# Shaping a nanobody against a Plesiomonas OmpA-like domain

An arginine on a strand is the most distinctive residue of this site on the OmpA-like domain-containing protein of Plesiomonas. The starting nanobody meets it with CDR3, while CDR2 lies on a neighbouring patch of helix, loop and strand.

Target sequence: MSSLVALPVSRALADVPVLFQVHEEVISRGYQMPIAGPYPAQVIPADCEQYLQHNQFDVLGVDPVHFAFNRSELNPRDQAIVRCVARVMQQSDLRVGLVGHTDSIGSAAFNQGLGMRRSQSTARSLLNNSAPASQIGPLRSAGESEPVATNSTAAGRAQNRRVQFVIE

Starting nanobody: EVQLVESGGGVVQPGGSLRLSCAASGFTISSYTMYWYRQAAGIERELIASIYSEDFALYVDSVKGRFTISRDNSENTMYLQMNSLRAEDTGLYYCAAAEDESPRRSRYYWGQGTLVTVSS

This is the structural model for those sequences.
């Protein structure tokens, strides 16, 4: 499946069908996906648009939730994000996985566990907001291995202490 | 090599009980999200239970209160205790494990299935 290498990147946004990219990914992963057209966009409630938006391929993007140092309890400010994700899950067949992340403080083994506890805590919050249990996908941890900001500053470390929502 | 092997299926009368086992090799079950699925004839395979830790398991409504997922890390084996069985529970029961290939992608491993038949 190497025929796409010939297409210019700038044409890909307008002229390359999203279905071709999705179809190739589905085949390589061994999972059945709809082939008849672009992914239908989920209906995003108006009061959730600050946390939820679709990317250029109509894949739902969700702001991550964050955690205090060495904690796995969800910050109260991020409950709105979880409520919004749960609302979209209730109105669709959307399946959502979770990936927990840490900053670089502590051992890699400890941070692998902390990331998992963060994912589990976020899943519990989804359930408390009536997310369907059948739509919660794998809970994962990347530990400290996937920073999104520098670990050299307190602000960067705070950004790294997060759970990302993954649309399955 | 990752393998999942189900056992414990059989024929049981309505209201009866069965315990299914899913023996794992090639990985440590405590590190993975594990699942039970079932498939009735002519129907898509459906998720019925998930276990993320000894204290955190999820169930679909049709089995909640009747089925219990658990695991024994020392035996590297997951279980499904099925009580108050109904004819609608008849089907092939599969266990599955999710292996992360990346933070956004998982590969699923499946057992071969064990048949449960609920009939008088």
């Amino acid at each position: 499946m190497s025929s796409l290498v010939a297409l210019p990147v700038s044409r890909a946004l307008a002229d390359v069908p999203v279905l071709f990219q999705v179809h190739e990914e589905v085949i390589s992963r061994g999972y059945q996906m709809p082939i008849a057209g672009p992914y239908p966009a989920q209906v995003i409630p108006a009061d959730c648009e600050q946390y939820l938006q679709h990317n250029q391929f109509d894949v739902l993007g969700v702001d991550p939730v964050h955690f205090a140092f060495n904690r796995s309890e969800l910050n109260p400010r991020d409950q709105a994000i979880v409520r919004c994700v749960a609302r979209v899950m209730q109105q669709s067949d959307l399946r959502v996985g979770l990936v927990g992340h840490t900053d670089s403080i502590g051992s890699a083994a400890f941070n692998q566990g902390l990331g998992m506890r963060r994912s589990q805590s976020t899943a519990r919050s989804l359930l408390n907001n009536s997310a369907p249990a059948s739509q919660i996908g794998p809970l994962r941890s990347a530990g400290e291995s996937e920073p999104v900001a520098t670990n050299s500053t307190a602000a960067g470390r705070a950004q790294n202490r997060r759970v990302q929502f993954v649309i399955e | 090599e990752v393998q999942l092997v189900e056992s414990g299926g059989g024929v049981v009368q309505p209201g009866g009980s069965l315990r299914l086992s899913c023996a794992a090799s090639g990985f440590t079950i405590s590190s993975y999200t594990m699942y039970w699925y079932r498939q009735a004839a002519g129907i898509e395979r459906e998720l019925i239970a998930s276990i993320y830790s000894e204290d955190f398991a999820l169930y679909v409504d049709s089995v909640k209160g009747r089925f219990t997922i658990s695991r024994d890390n020392s035996e590297n084996t997951m279980y499904l205790q099925m009580n108050s069985l109904r004819a609608e529970d008849t089907g092939l029961y599969y266990c599955a494990a999710a292996e992360d290939e990346s933070p956004r992608r998982s590969r699923y491993y499946w057992g071969q299935g064990t048949l449960v038949t609920v009939s008088s």

All structures and binding effects described here are computed rather than measured. Numbering runs sequentially along each chain, not by an antibody scheme.

At the outset, the target's Arg140 forms a salt bridge with the binder's Asp100 and hydrogen bonds with its Ser106 and Pro103 backbone. In CDR2, Tyr52, Phe56 and Leu58 cover a surface that includes the target's Leu127, Ile136 and Leu139.

## Step 1. A98K

With A98K, predicted binding goes down. Ala98, at the base of CDR3, only grazes the target's Pro138, and the lysine variant has no reliable pose. A long, charged side chain may be hard to accommodate here, and alanine stays.

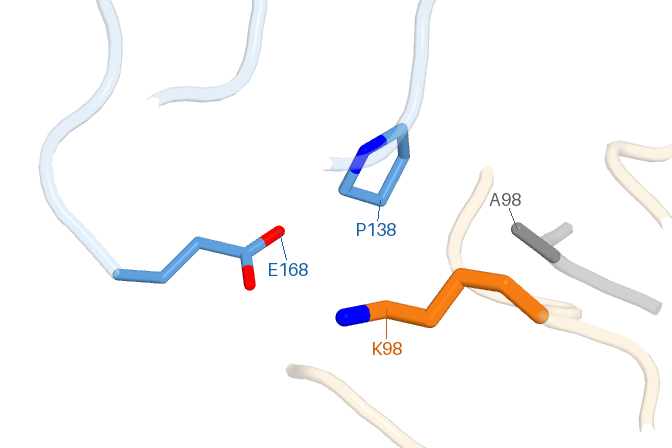
A98K near the target's Pro138 and Glu168, with the old side chain gray, the new one orange and target residues blue. Dashes in these pictures mark polar contacts in a single prediction; the text goes by what most predictions agree on, which may be fewer bonds.

## Step 2. S106R

Against the best design so far, S106R is predicted to be weaker. The binder's Ser106 hydrogen-bonds to the target's Arg140, whereas the variant cannot be placed with confidence. A second arginine plausibly brings crowding or charge repulsion, and the swap is dropped.

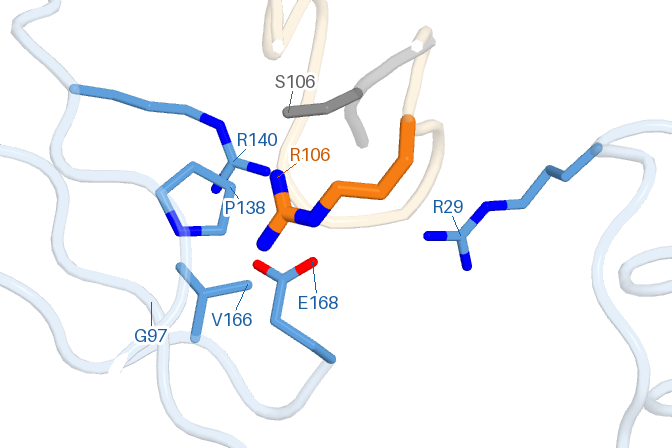
S106R laid onto the earlier pose, near the target's Arg29, Arg140 and Glu168.

## Step 3. S106G

When S106G enters the binder, predicted affinity rises. Glycine gives up the hydrogen bond to the target's Arg140 and merely brushes its Ile27, but the pose shifts. The binder's Thr33 now bonds to the backbone of target Leu139, while Tyr52 and Tyr108 gain packing against target Ile136 and Pro138, respectively. A smaller, more flexible residue seems to let other positions settle. Gly106 is carried forward.

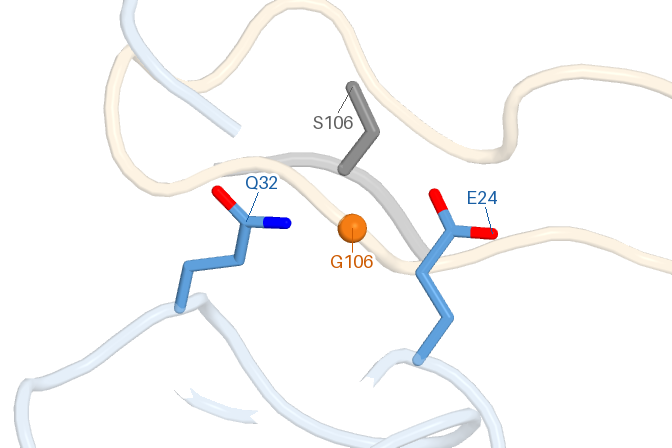
S106G with the old binder laid onto the new pose, near the target's Glu24 and Gln32.

## Step 4. Y52V, F56D, P103F and R107W

With Y52V, F56D, P103F and R107W, predicted binding drops sharply. Beforehand, Tyr52 bonds to the target backbone at Ile136 and Gly137, and Phe56 lies against target Gln120, Ala123, Arg124, Leu127 and Leu139. In CDR3, Pro103 skims target Val166 and Arg107 rests on target Arg29 and Gly30. No dependable pose remains. Losing both CDR2 rings is a likely cost, although no swap is isolated, and all are discarded.

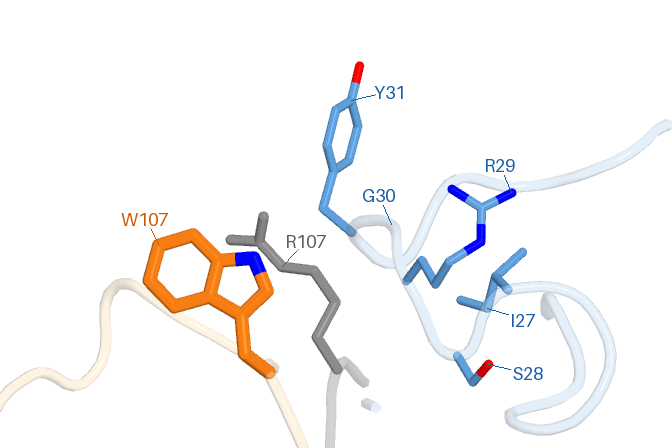
R107W laid onto the earlier pose, beside target residues Ile27 to Tyr31.

## Step 5. E101D

Compared with the best design so far, E101D is modelled as weaker and is set aside. The binder's Glu101 has only marginal contact with the target's Arg140, and the shorter aspartate leaves the pose uncertain. The contacts do not explain the loss.

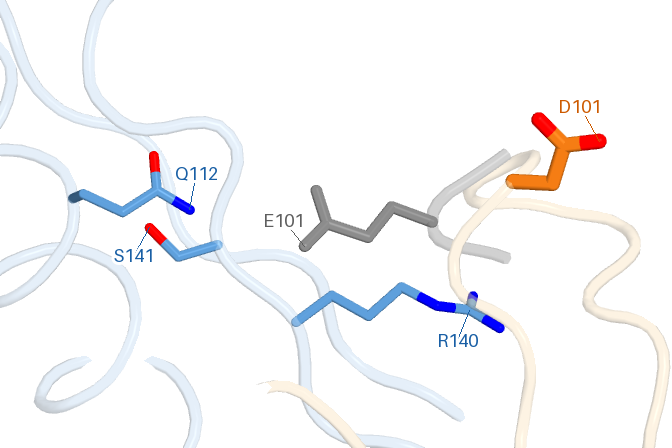
E101D laid onto the earlier pose, near the target's Gln112, Arg140 and Ser141.

## Step 6. D100T

Putting D100T into CDR3 lowers the expected affinity. Asp100 by now only grazes the target's Arg140, yet the threonine variant has no convincing placement. The negative charge may still help near that arginine, or a branched side chain may disturb the loop. Aspartate stays.

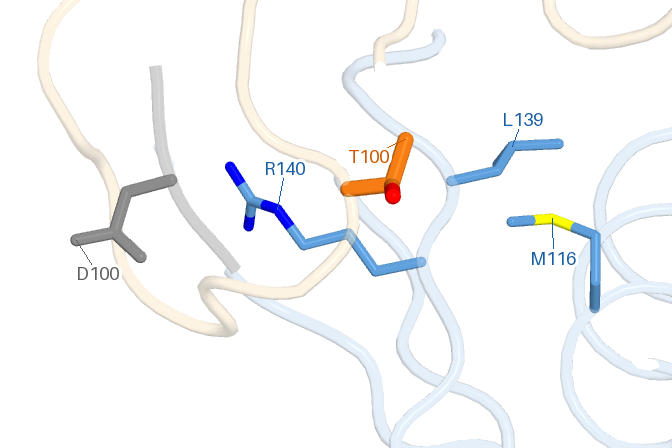
D100T laid onto the earlier pose, near the target's Met116, Leu139 and Arg140.

## Step 7. S53K, L58R, Y59L and S102E

With S53K, L58R, Y59L and S102E, computed binding goes down. Leu58 in CDR2 sits against the target's Leu127, Ala133 and Ile136, while Ser53, Tyr59 and Ser102 lightly touch target Gln120, Ala133 and Arg140, respectively. The variant lacks a reliable pose and is dropped. Arginine probably suits the leucine's nonpolar patch poorly, but its share of the loss is unknown.

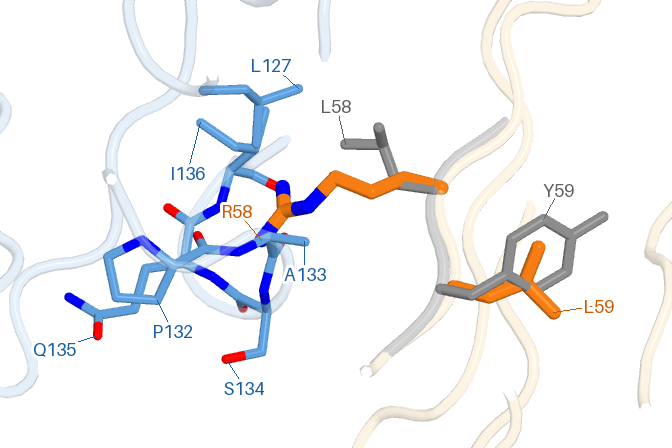
L58R and Y59L laid onto the earlier pose, near the target's Leu127, Ala133 and Ile136.

## Step 8. T33Y, Y35W, Y52S and R104W

Against the best design so far, T33Y, Y35W, Y52S and R104W together are predicted to be far weaker. In CDR1, Thr33 contacts the target's Pro138 and Leu139, and Tyr35 skims its Ile136 to Pro138. Tyr52 packs and hydrogen-bonds along the same stretch, while Arg104 brushes target Gln32. The variant cannot be confidently positioned and is not kept. Added bulk, the lost Tyr52 ring, or both could be responsible.

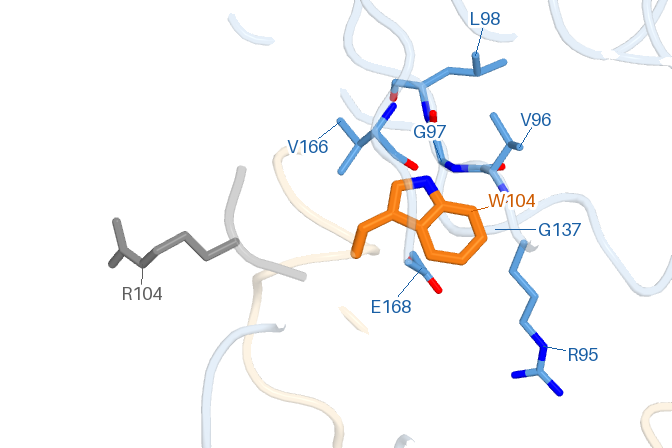
R104W laid onto the earlier pose, near the target's Arg95, Val166 and Glu168.

## Step 9. S53D

When S53D alone enters CDR2, predicted affinity falls steeply. Ser53 scarcely reaches the target's Gln120, and aspartate yields no trustworthy pose. So faint a contact does not explain the loss, though placing an acid beside the binder's own Glu54 and Asp55 might strain the loop. The swap is set aside.

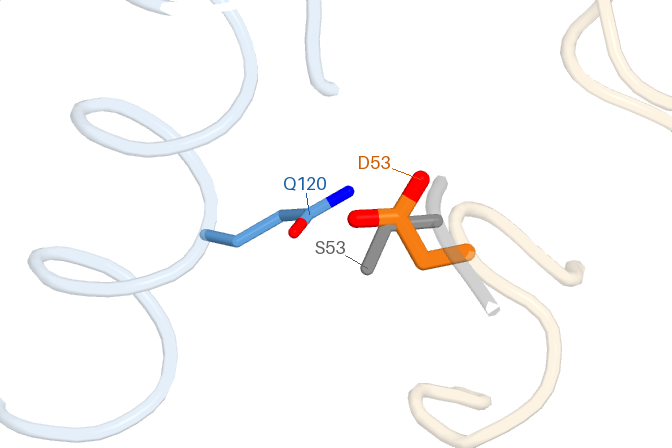
S53D beside the target's Gln120.

## Step 10. G106I

With G106I, modelled binding goes down. Gly106 hardly contacts the target's Ile27, and isoleucine leaves the pose unresolved. Since glycine outperforms both serine and isoleucine, and arginine trails serine, this CDR3 position appears to need space or backbone freedom. Glycine stays.

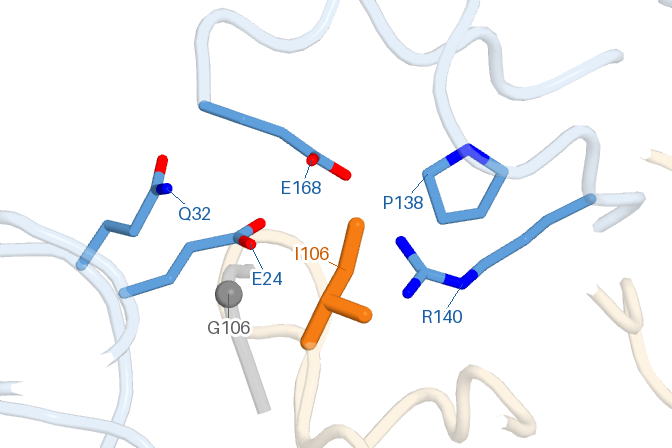
G106I laid onto the earlier pose, near the target's Glu24, Gln32 and Arg140.

## Step 11. D100T, G106S, R107P and Y108D

Relative to the best design so far, the set D100T, G106S, R107P and Y108D is computed to be far weaker. Asp100 and Gly106 make only light contact, but Arg107 lies on the target's Arg29 and Gly30, and Tyr108 covers target Pro138 and hydrogen-bonds to target Glu168. No credible pose survives. Thr100 and Ser106 are each disfavored separately, and the other swaps may add to the cost. None is retained.

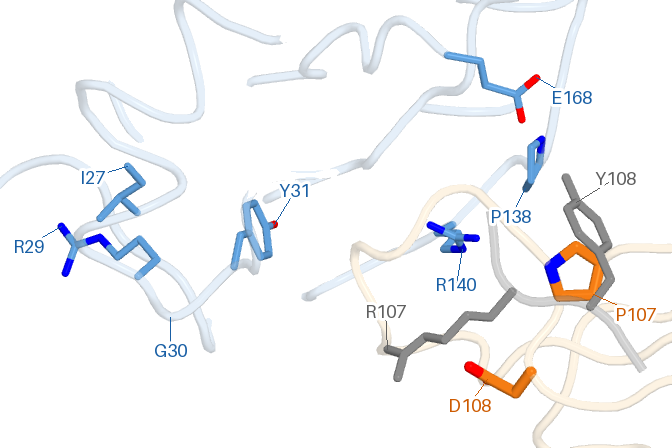
R107P and Y108D near the target's Arg29, Gly30, Pro138 and Glu168.

## Step 12. S53D, E54G, E101Q and S102G

When S53D, E54G, E101Q and S102G enter together, predicted affinity rises greatly. The pose shifts. Where Glu101 and Ser102 only grazed the target's Arg140, Gln101 and Gly102 both hydrogen-bond to it through their backbones. Gln101 also packs against target Gln112, and Gly102 pairs backbone to backbone with target Ser141. In CDR2, light contact with target Gln120 becomes a hydrogen bond from the Asp53 backbone, while position 54 has no steady contact before or after.

Elsewhere, Tyr52 and Asp100 gain packing against target Met116, and Tyr52 bonds to the backbone of target Leu139. Thr33 loses its hold on target Pro138 and Leu139, as does Leu47 on target Ser134.

Glycine may let CDR3 lie along the strand, and removing the Glu54 charge may make Asp53 tolerable despite its poor showing alone. No single swap can be credited, and all four are carried forward.

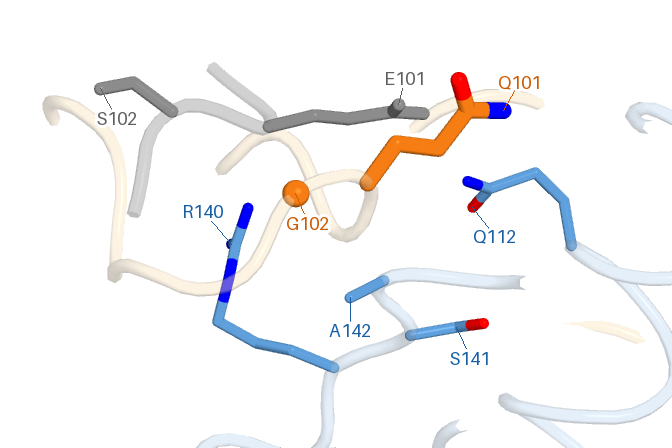
S102G and E101Q with the old binder laid onto the new pose, near the target's Gln112, Arg140 and Ser141.

## Step 13. T33G

With T33G, predicted binding goes up. Thr33 now only skims the target's Leu139, and glycine makes no lasting contact. The gain appears in CDR3, where Arg105 packs against target Gln32 and Glu168. Trimming a largely idle CDR1 side chain may help indirectly. Gly33 is kept.

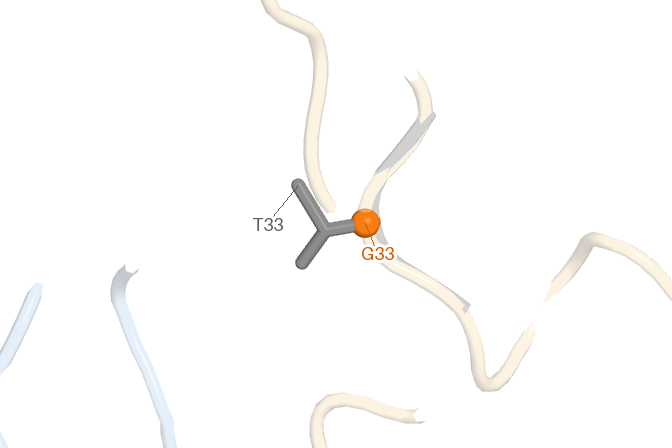
T33G with the old binder laid onto the new pose and no target residue close enough to draw.

## Step 14. R107A

Against the best design so far, R107A is predicted to be about equivalent. In the current pose, neither arginine nor alanine at this CDR3 position steadily contacts the target, which probably explains the indifference. Arg107 stays.

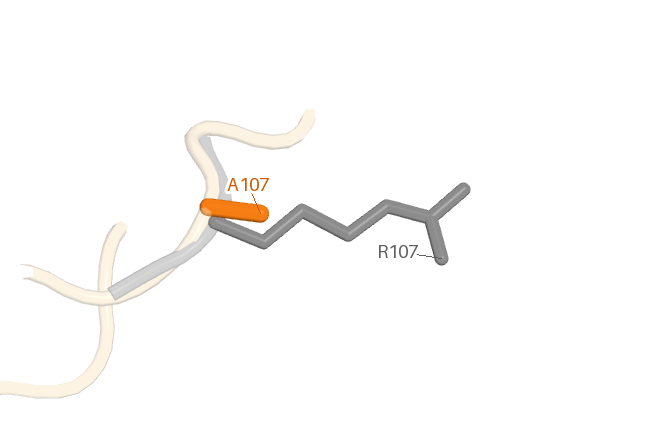
R107A with the old binder laid onto the new pose and no target residue within drawing range.

## Step 15. Y52W

Putting Y52W into CDR2 lowers the modelled affinity. Tyrosine packs against the target's Met116 and Leu139 and bonds to the latter's backbone. Tryptophan, in a shifted pose, meets target Pro138 and Leu139 but loses Met116 and the hydrogen bond. Tyrosine's size and hydroxyl apparently fit better, and it is retained.

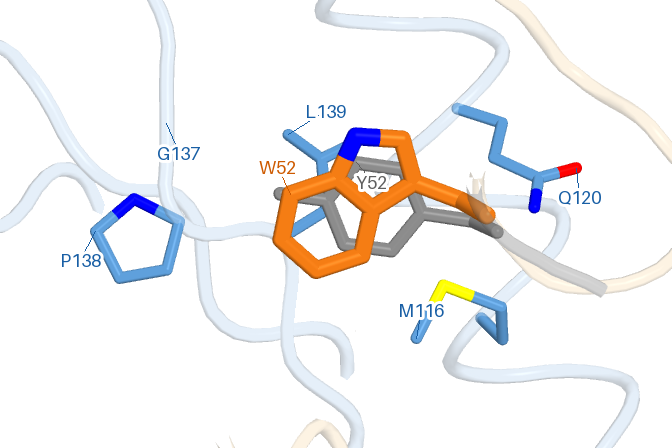
Y52W near the target's Met116, Pro138 and Leu139.

## Step 16. F56Y, Y59I, Q101F and R104S

With F56Y, Y59I, Q101F and R104S, expected binding drops sharply. Phe56 nestles among the target's Gln120, Ala123, Arg124 and Leu139, and Tyr59 brushes target Ala133. Gln101 and Arg104 both bond to target Arg140 through their backbones, the former also packing against target Gln112 and the latter forming a salt bridge with target Glu146. The variant has no reliable pose and is discarded. A buried hydroxyl or the lost salt bridge could contribute, but the effects cannot be separated.

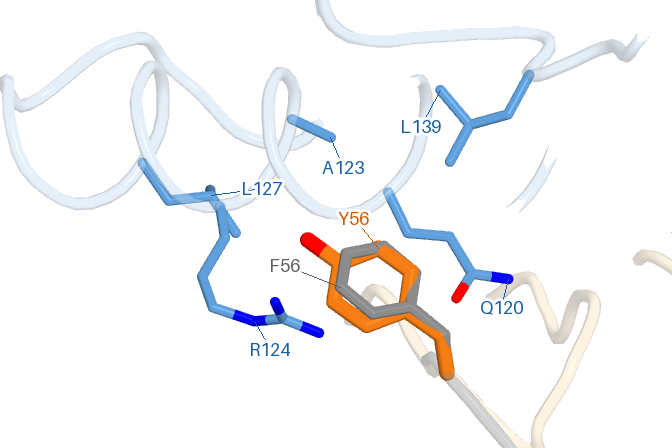
F56Y laid onto the earlier pose, near the target's Gln120, Ala123, Arg124 and Leu139.

## The resulting design

The best design overall comes from step 13. It carries T33G, S53D, E54G, E101Q, S102G and S106G, and is predicted to bind far better than the starting nanobody, with a confidently modelled interface.

Final sequence: EVQLVESGGGVVQPGGSLRLSCAASGFTISSYGMYWYRQAAGIERELIASIYDGDFALYVDSVKGRFTISRDNSENTMYLQMNSLRAEDTGLYYCAAAEDQGPRRGRYYWGQGTLVTVSS

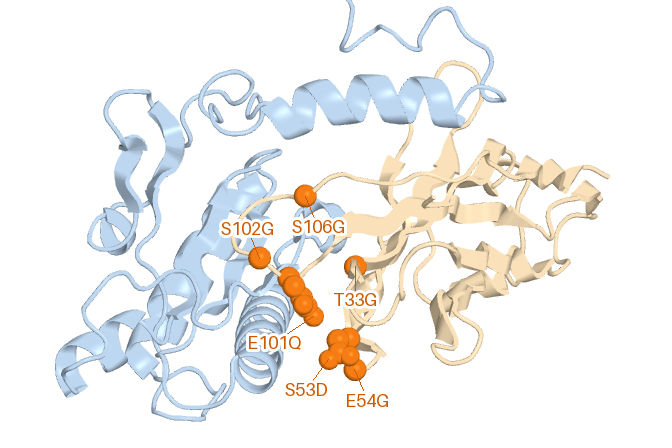
The whole final complex, with the target pale blue, the binder pale orange and side chains that differ from the start as orange spheres.

## What this target wants

In CDR2, the predictions favor aromatic and nonpolar side chains: Tyr52 on the target's Met116 and Leu139, Phe56 against its helix around Ala123, and Leu58 on its Leu127 and Ile136. Of these, only Tyr52 is tested alone.

In CDR3, they favor a backbone that hydrogen-bonds to target Arg140 and Ser141 along binder positions 99 to 104, here with aspartate at 100, glutamine at 101 and glycine at 102. The binder's Arg104 and Arg105 add salt bridges to target Glu146 and Glu168. Glycine is preferred at binder position 106 and, in the final pose, at 33, while 107 tolerates alanine.

The predictions disfavor lysine at binder position 98, threonine at 100, aspartate at 101, bulk at 106 and tryptophan at 52. Aspartate at 53 is costly alone and appears in a favored design only with its companion swaps, so each preference is best read within the sequence and pose that produce it.